# Reading a minibinder's interface with dihydrofolate reductase

Our target is dihydrofolate reductase from Micrococcaceae, the enzyme that reduces dihydrofolate to tetrahydrofolate. The site we are looking at combines helical surface with neighbouring loops, and it offers prolines, hydrophobic side chains and charged groups.

Here is the target: MSPTHRSGTEQRMVGAIWAQTTDGVIGDAGTMPWQVPEDLAHFKRITEGHPVIMGRRTWESFPEKFRPLPGRTNIVLTSDAPAHDRLRAAGAQPASSLEQALELAERAAGSEEIWIIGGGKVYAETLHLIDTAIITVLDLNLDGDTRAPELGAQFTCSLSDPAEGWHTSKTNTGYRFESWQRTKDLTK

And here is the starting binder, a helical protein of 85 residues: SEYSEEEKAFVEKAKEHVKKVMKDYEVEDEEEINDILYDIEFMAYMKFPILKKKGIKFSDLSEEELDQIIEEIIALAEELIKKRR

The two are predicted to dock like this:
């Protein structure tokens, strides 16, 4: 819906989006992006038109010809100052801190939504800032040493698609999309 | 280059399969066609670094394994078509 009915022009939604197995394994940038085609389509639909914030490994996981992700301001967190000129040349906006990344995102086209897109360390470090997590849950087991952050009691699942059970991907993997929202009143 | 000639040829083969699918769905808008081809090409190229990390050479993939990758790429194209309808 139109953002014009929201209170305050400074109000922004910061979200995180990831895919995980049922036991919480997430792919990091070099090992497991988009296990099912429906997830890539979902990722594009959610993030397109909005700034995205990622770590350097996530940026490097995309094939060179496909970065920056089109239709999105690509902000790359790295403290490696020599990498900043290369990132700018490649069409990214480098940021040396999360605070700087958010400032860049707030100035970008589509900044009413700002999306954290990985990797695992960036998700963990940004959990305290996000309003929503959009999670694809994959009904499969994968070897991996990177785990999704624990959302904790401050988040509740506001939507599951399907409401119960699983979709079956065209490649025969079970999946579902979950929306988790930070709640204002967990004590009730 | 970043990808072998075998890998590039496979991606072009996958794009030809997707073009047939788009024709079957009567996708005629050139911008839509180019967007879909871009995205399926992205997904296809993402497979090769994953295989390399697992120690799997592209040349060692069986015909069945290659067909499975093409089916995944076709599935993405179908999802993208559905989202625009």
């Amino acid at each position: 819906m139109s953002p014009t009915h929201r209170s305050g022009t400074e109000q922004r939604m910061v979200g995180a989006i990831w895919a995980q197995t049922t036991d919480g394994v997430i792919g990091d940038a070099g090992t497991m992006p988009w296990q099912v085609p429906e997830d890539l389509a979902h990722f594009k639909r959610i993030t397109e038109g909005h700034p995205v914030i990622m770590g350097r490994r996530t940026w490097e996981s995309f094939p060179e010809k496909f970065r920056p992700l089109p239709g999105r301001t690509n902000i790359v967190l790295t403290s490696d100052a020599p990498a900043h000129d290369r990132l700018r040349a490649a069409g990214a906006q480098p940021a040396s801190s999360l605070e700087q990344a958010l400032e860049l995102a707030e100035r970008a086209a589509g900044s009413e939504e700002i999306w954290i897109i990985g990797g695992g360390k960036v998700y963990a470090e940004t959990l305290h800032l996000i309003d929503t997590a959009i999670i694809t849950v994959l009904d499969l087991n994968l070897d991996g040493d990177t785990r999704a952050p624990e959302l904790g009691a401050q988040f509740t699942c506001s939507l599951s698609d399907p409401a119960e059970g699983w979709h079956t991907s065209k490649t025969n993997t079970g999946y579902r999309f979950e929306s988790w929202q930070r709640t204002k009143d967990l004590t009730k | 280059s970043e990808y072998s000639e075998e890998e590039k040829a496979f991606v072009e083969k996958a794009k030809e399969h997707v073009k047939k699918v788009m024709k079957d769905y009567e996708v005629e808008d050139e911008e839509e066609i180019n967007d879909i081809l871009y995205d399926i090409e992205f997904m296809a190229y993402m497979k090769f670094p994953i295989l390399k990390k697992k120690g799997i050479k592209f040349s060692d993939l069986s015909e069945e394994e290659l067909d499975q990758i093409i089916e995944e790429i076709i599935a993405l194209a179908e999802e993208l078509i559905k989202k625009r309808r």

Every structure and binding outcome we discuss comes from computation, with no experiment behind it. Each candidate is made from the best design so far and compared with it.

## Helix 2 and the ends of the binder

We begin with M43Y, in the binder's second helix, and predicted affinity increases. The methionine rests against the target's P37 and L40. Tyrosine keeps both and reaches W34 and V36 in the adjoining loop, so the broad ring probably covers this surface better. Elsewhere, binder E2 loses a hydrogen bond to the backbone of target E64, but also escapes that residue's like charge. We carry Y43 forward.

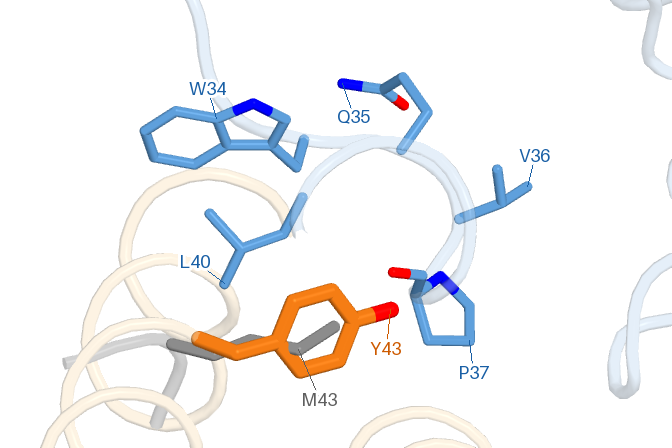
M43Y beside target W34, Q35, V36, P37 and L40, with the old side chain in gray, the new one in orange and target residues in blue. Each close-up shows one of several predicted models, with close polar atoms joined by dashes; the text goes by what most predictions agree on, which may be fewer bonds.

The next candidate pairs Y3F, in the binder's opening loop, with R84K, at the end of helix 3. It is predicted to bind more tightly. Where tyrosine only grazes target P63, phenylalanine settles against it. R84 sits near the like charge of target K44, whereas K84 makes no lasting contact, and binder Q68 now meets target T171. Better packing or less repulsion could account for the gain, but we cannot separate the changes. Both stay.

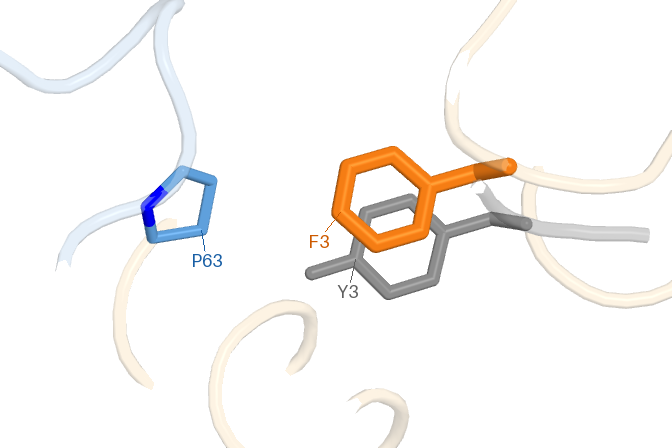
Y3F, shown with target P63.

Now take F42V, in helix 2. It scores far below the best design so far. The phenylalanine lies among target W34, F62, P63, F66 and L69, a largely hydrophobic patch, while valine reaches only W34 and F66. The short side chain presumably leaves much of that patch uncovered, and we keep F42.

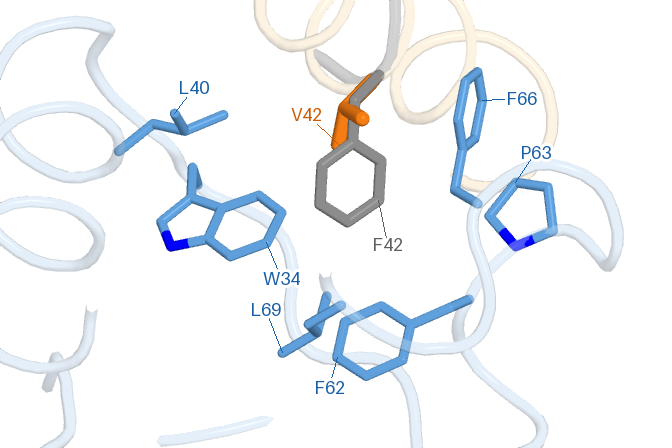
F42V among target W34, L40, F62, P63, F66 and L69.

Near the end of helix 3, K83S is predicted to strengthen binding. Neither lysine nor serine touches the target consistently, so local contacts do not explain this. The differences appear in helix 2. There, binder Y43 and K47 come against target Q35, and Y43 gains a backbone hydrogen bond with it. Meanwhile, binder F42 and Y43 leave target W34, and Y43 also leaves V36. S83 joins the changes we carry forward.

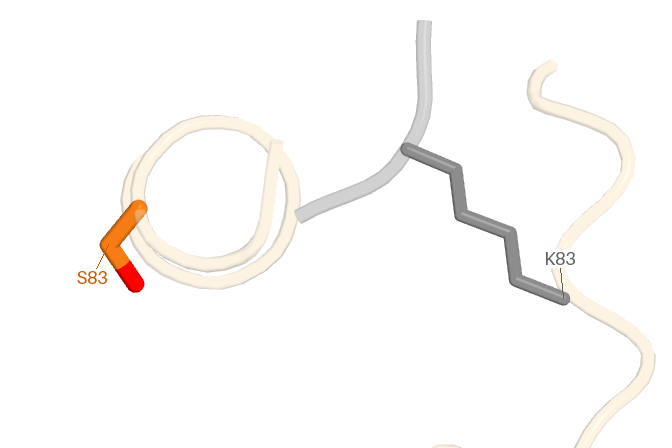
K83S, with the old binder laid onto the new pose and no target residue near enough to draw.

## Across the face of helices 2 and 3

What about M46R in helix 2 together with L76K in helix 3? Predicted affinity is much lower. Beforehand, M46 touches target P63, and L76 lies against target P37, L40 and A41. Afterwards, the binder sits differently altogether: R46 forms a salt bridge with target E113 and meets M13, W115 and T132, while K76 just brushes target R45 and H50. Putting charges into hydrophobic contacts plausibly disrupts the original arrangement, though this candidate cannot tell us each change's share. Neither is kept.

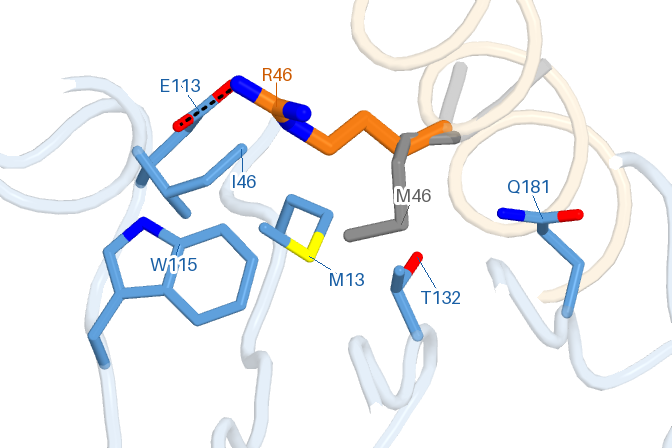
M46R with target M13, I46, E113, W115, T132 and Q181, the old binder laid onto the new pose.

F42Y adds a hydroxyl to the binder's ring at position 42, and predicted affinity is essentially unchanged. Tyrosine holds on to target L40, F62 and F66, though it loses P63 and L69. Set beside the valine result, this suggests that aromatic bulk matters more than the exact set of neighbours. We stay with phenylalanine.

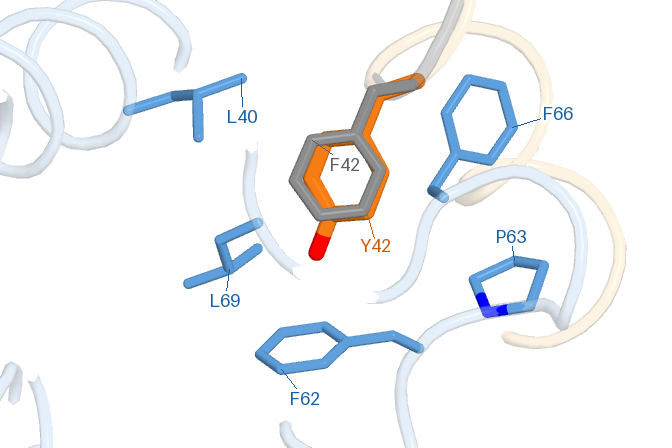
F42Y among target L40, F62, P63, F66 and L69.

With L76R alone, the binder is predicted to bind far more weakly. This candidate cannot be placed reliably on the target, so we have no new contacts to read. What we do know is that the leucine lies on target P37, L40 and A41, all nonpolar. A charged group is costly to bury on such a surface, an explanation that would fit the earlier lysine too. L76 remains.

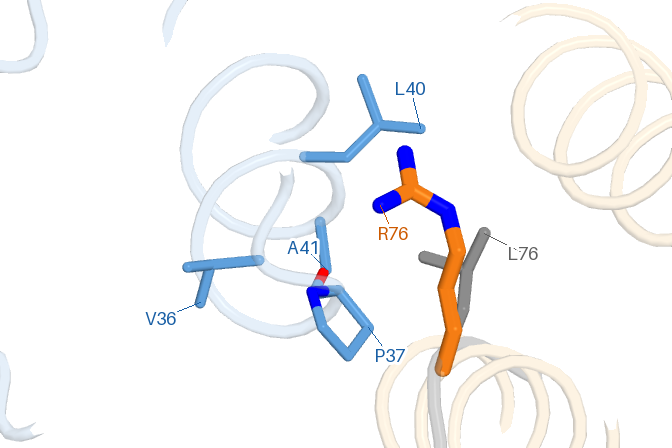
L76R laid onto the earlier design's pose, beside target V36, P37, L40 and A41.

## Facing the target's loops around Q35 and K170

One residue back along helix 3, we try A75M, and predicted affinity decreases. Methionine touches the same target residues as alanine, P37 and K170. Farther away, binder Y43 and K47 lose target Q35, binder F42 and Y43 pick up target W34, and binder Y38 gains a hydrogen bond to the backbone of target F66. The larger side chain may be nudging the binder into a less favorable fit. We keep the alanine.

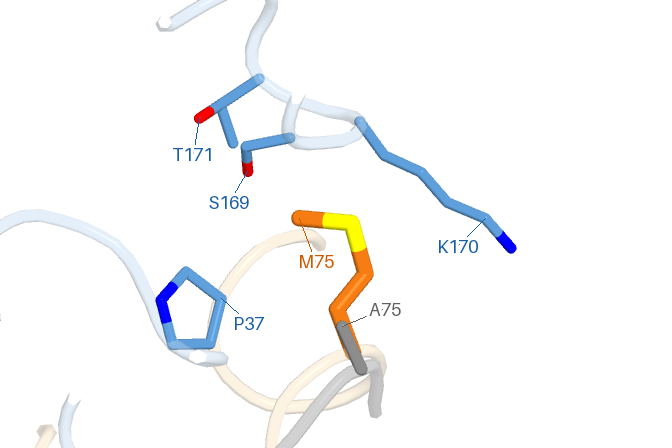
A75M beside target P37, S169, K170 and T171.

I50Y, farther along helix 2, scores about level with the best design so far. Isoleucine touches target Q35, whereas tyrosine lies against M32 and P33 in the same loop. Binder Y43 trades its hold on target Q35 for W34 and V36, and binder F42 trades target P63 for W34. The gains and losses seem to cancel, and I50 stays.

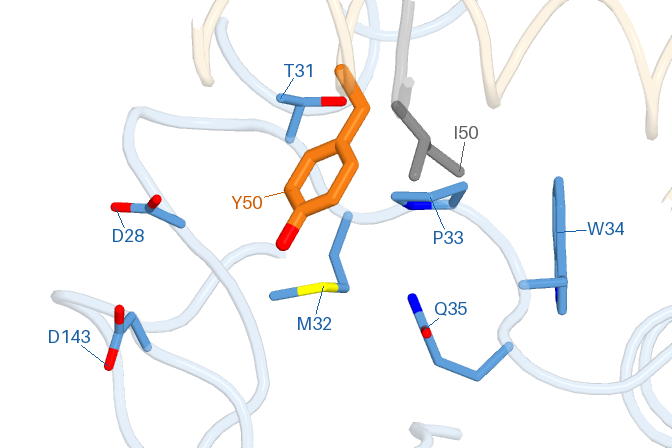
I50Y with target residues including M32, P33, W34 and Q35.

E72R reverses a charge on helix 3 and is predicted to weaken binding greatly. Glutamate touches target T171, and arginine keeps that contact and adds P37, so local packing does not explain the drop. One possibility is that a positive charge is unwelcome near target K170, although no direct repulsion appears in the model. Binder Y43 and K47 also lose their contacts with target Q35. We retain E72.

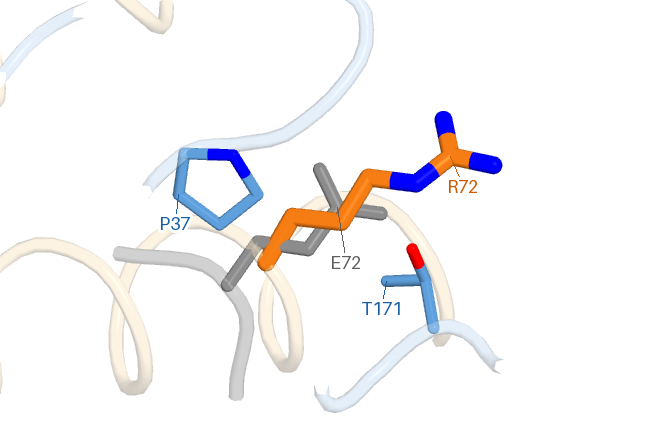
E72R, shown with target P37 and T171.

Back on helix 2, K47R leaves predicted affinity about where it was. Both side chains are long and positive, and both lie against target Q35. Arginine adds a hydrogen bond to it, but a hydrogen bond at a protein surface competes with water and may bring little net benefit. The lysine stays.

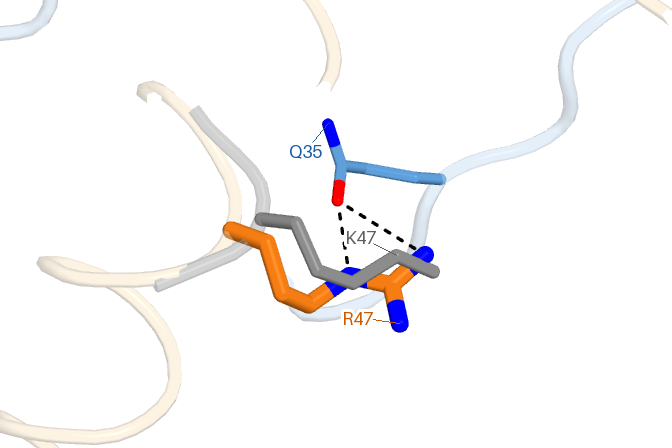
K47R next to target Q35.

## Around the target's P63, F66 and L40

Consider F42A in helix 2, for which predicted affinity decreases sharply. Phenylalanine spans target L40, F62, P63, F66 and L69, and alanine's methyl group reaches only F66. Binder Y43 and K47 also let go of target Q35. New contacts from helix 2 to target W34 and P33 apparently cannot make up for the missing ring, and the change is dropped.

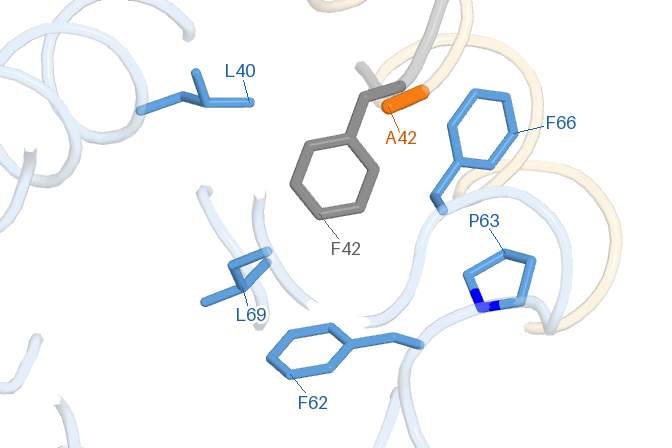
F42A among target L40, F62, P63, F66 and L69.

F3G removes a side chain from the binder's opening loop, and the candidate scores much the same as the best design so far. The contact with target P63 disappears. Elsewhere, binder K53 gains a hydrogen bond to target T31, and binder I50 leaves target Q35. The ring at position 3 therefore looks dispensable in this setting, but with no gain from glycine, F3 stays.

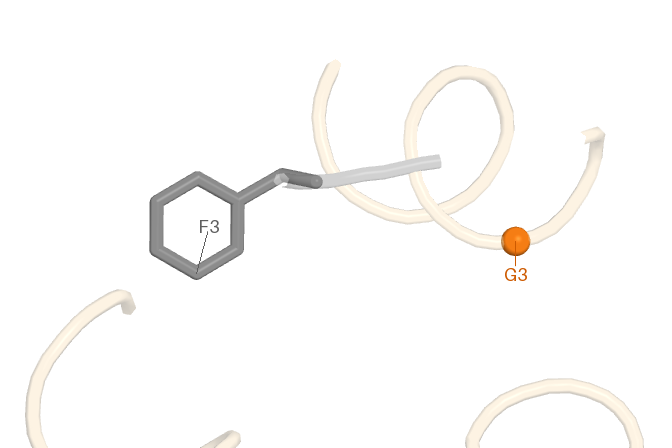
F3G, with the old binder laid onto the new pose and no target residue within drawing distance.

We return to F42V, this time with S83 present, and the candidate is again predicted to bind far more weakly. Valine touches target W34 and F66, giving up L40, F62, P63 and L69. Binder E2 gains contacts with target P63 and the E64 backbone, while binder E79 loses target A41. As with alanine, the likely problem is too little side chain to fill the patch. F42 is retained.

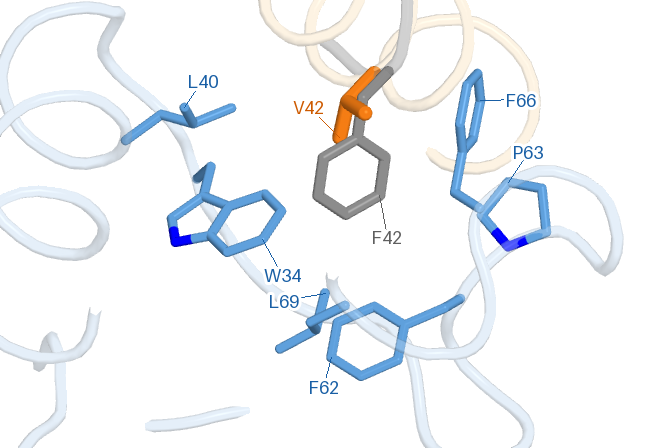
F42V in the S83 design, with target W34, L40, F62, P63, F66 and L69.

At the neighbouring binder position, Y43L makes predicted affinity much lower. Tyrosine lies against target Q35, P37 and L40 and has a backbone hydrogen bond with Q35, while leucine keeps only L40. Binder K47 and I50 lose Q35 as well, and binder Q68 loses its hydrogen bond to the backbone of target K170. Since leucine and methionine both score below tyrosine, hydrophobicity alone seems insufficient here. We keep Y43.

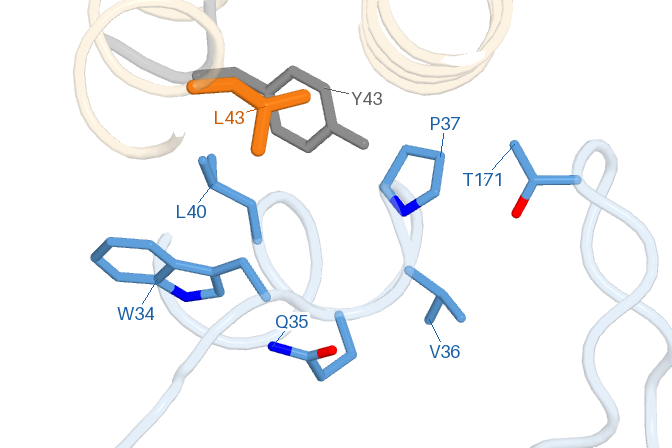
Y43L beside target W34, Q35, V36, P37, L40 and T171.

## The whole interface

The best design overall carries Y3F, M43Y, K83S and R84K. It scores far above the starting binder, and its interface is predicted with confidence.

Its sequence is: SEFSEEEKAFVEKAKEHVKKVMKDYEVEDEEEINDILYDIEFYAYMKFPILKKKGIKFSDLSEEELDQIIEEIIALAEELIKSKR

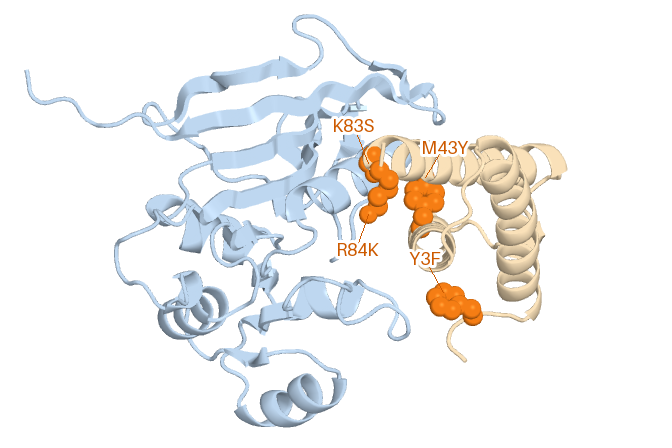
The final complex, with the target in pale blue, the binder in pale orange and side chains that differ from the start as orange spheres.

So what does this target want from a binder? The predictions favor adjacent aromatic residues on helix 2. At position 42, phenylalanine or tyrosine covers the target's patch around L40, F62 and F66. At position 43, tyrosine is the best of the residues tried, linking the target's Q35 loop to P37 and L40. On helix 3, they favor leucine at 76 against target P37, L40 and A41, a small alanine at 75, and glutamate over arginine at 72. Serine is preferred to lysine at 83, for reasons the contacts leave open.

Around this core, the model places binder D35 and D39 in salt bridges with target K44, and binder E41 with target K65, although no candidate tests them. Binder positions 3, 47 and 50 tolerate glycine, arginine and tyrosine, respectively.

The predictions argue against shrinking position 42, swapping the ring at 43 for an aliphatic chain, adding bulk at 75, or placing a positive charge at 72 or 76. Above all, they favor keeping the target's nonpolar surface covered with side chains that fit it.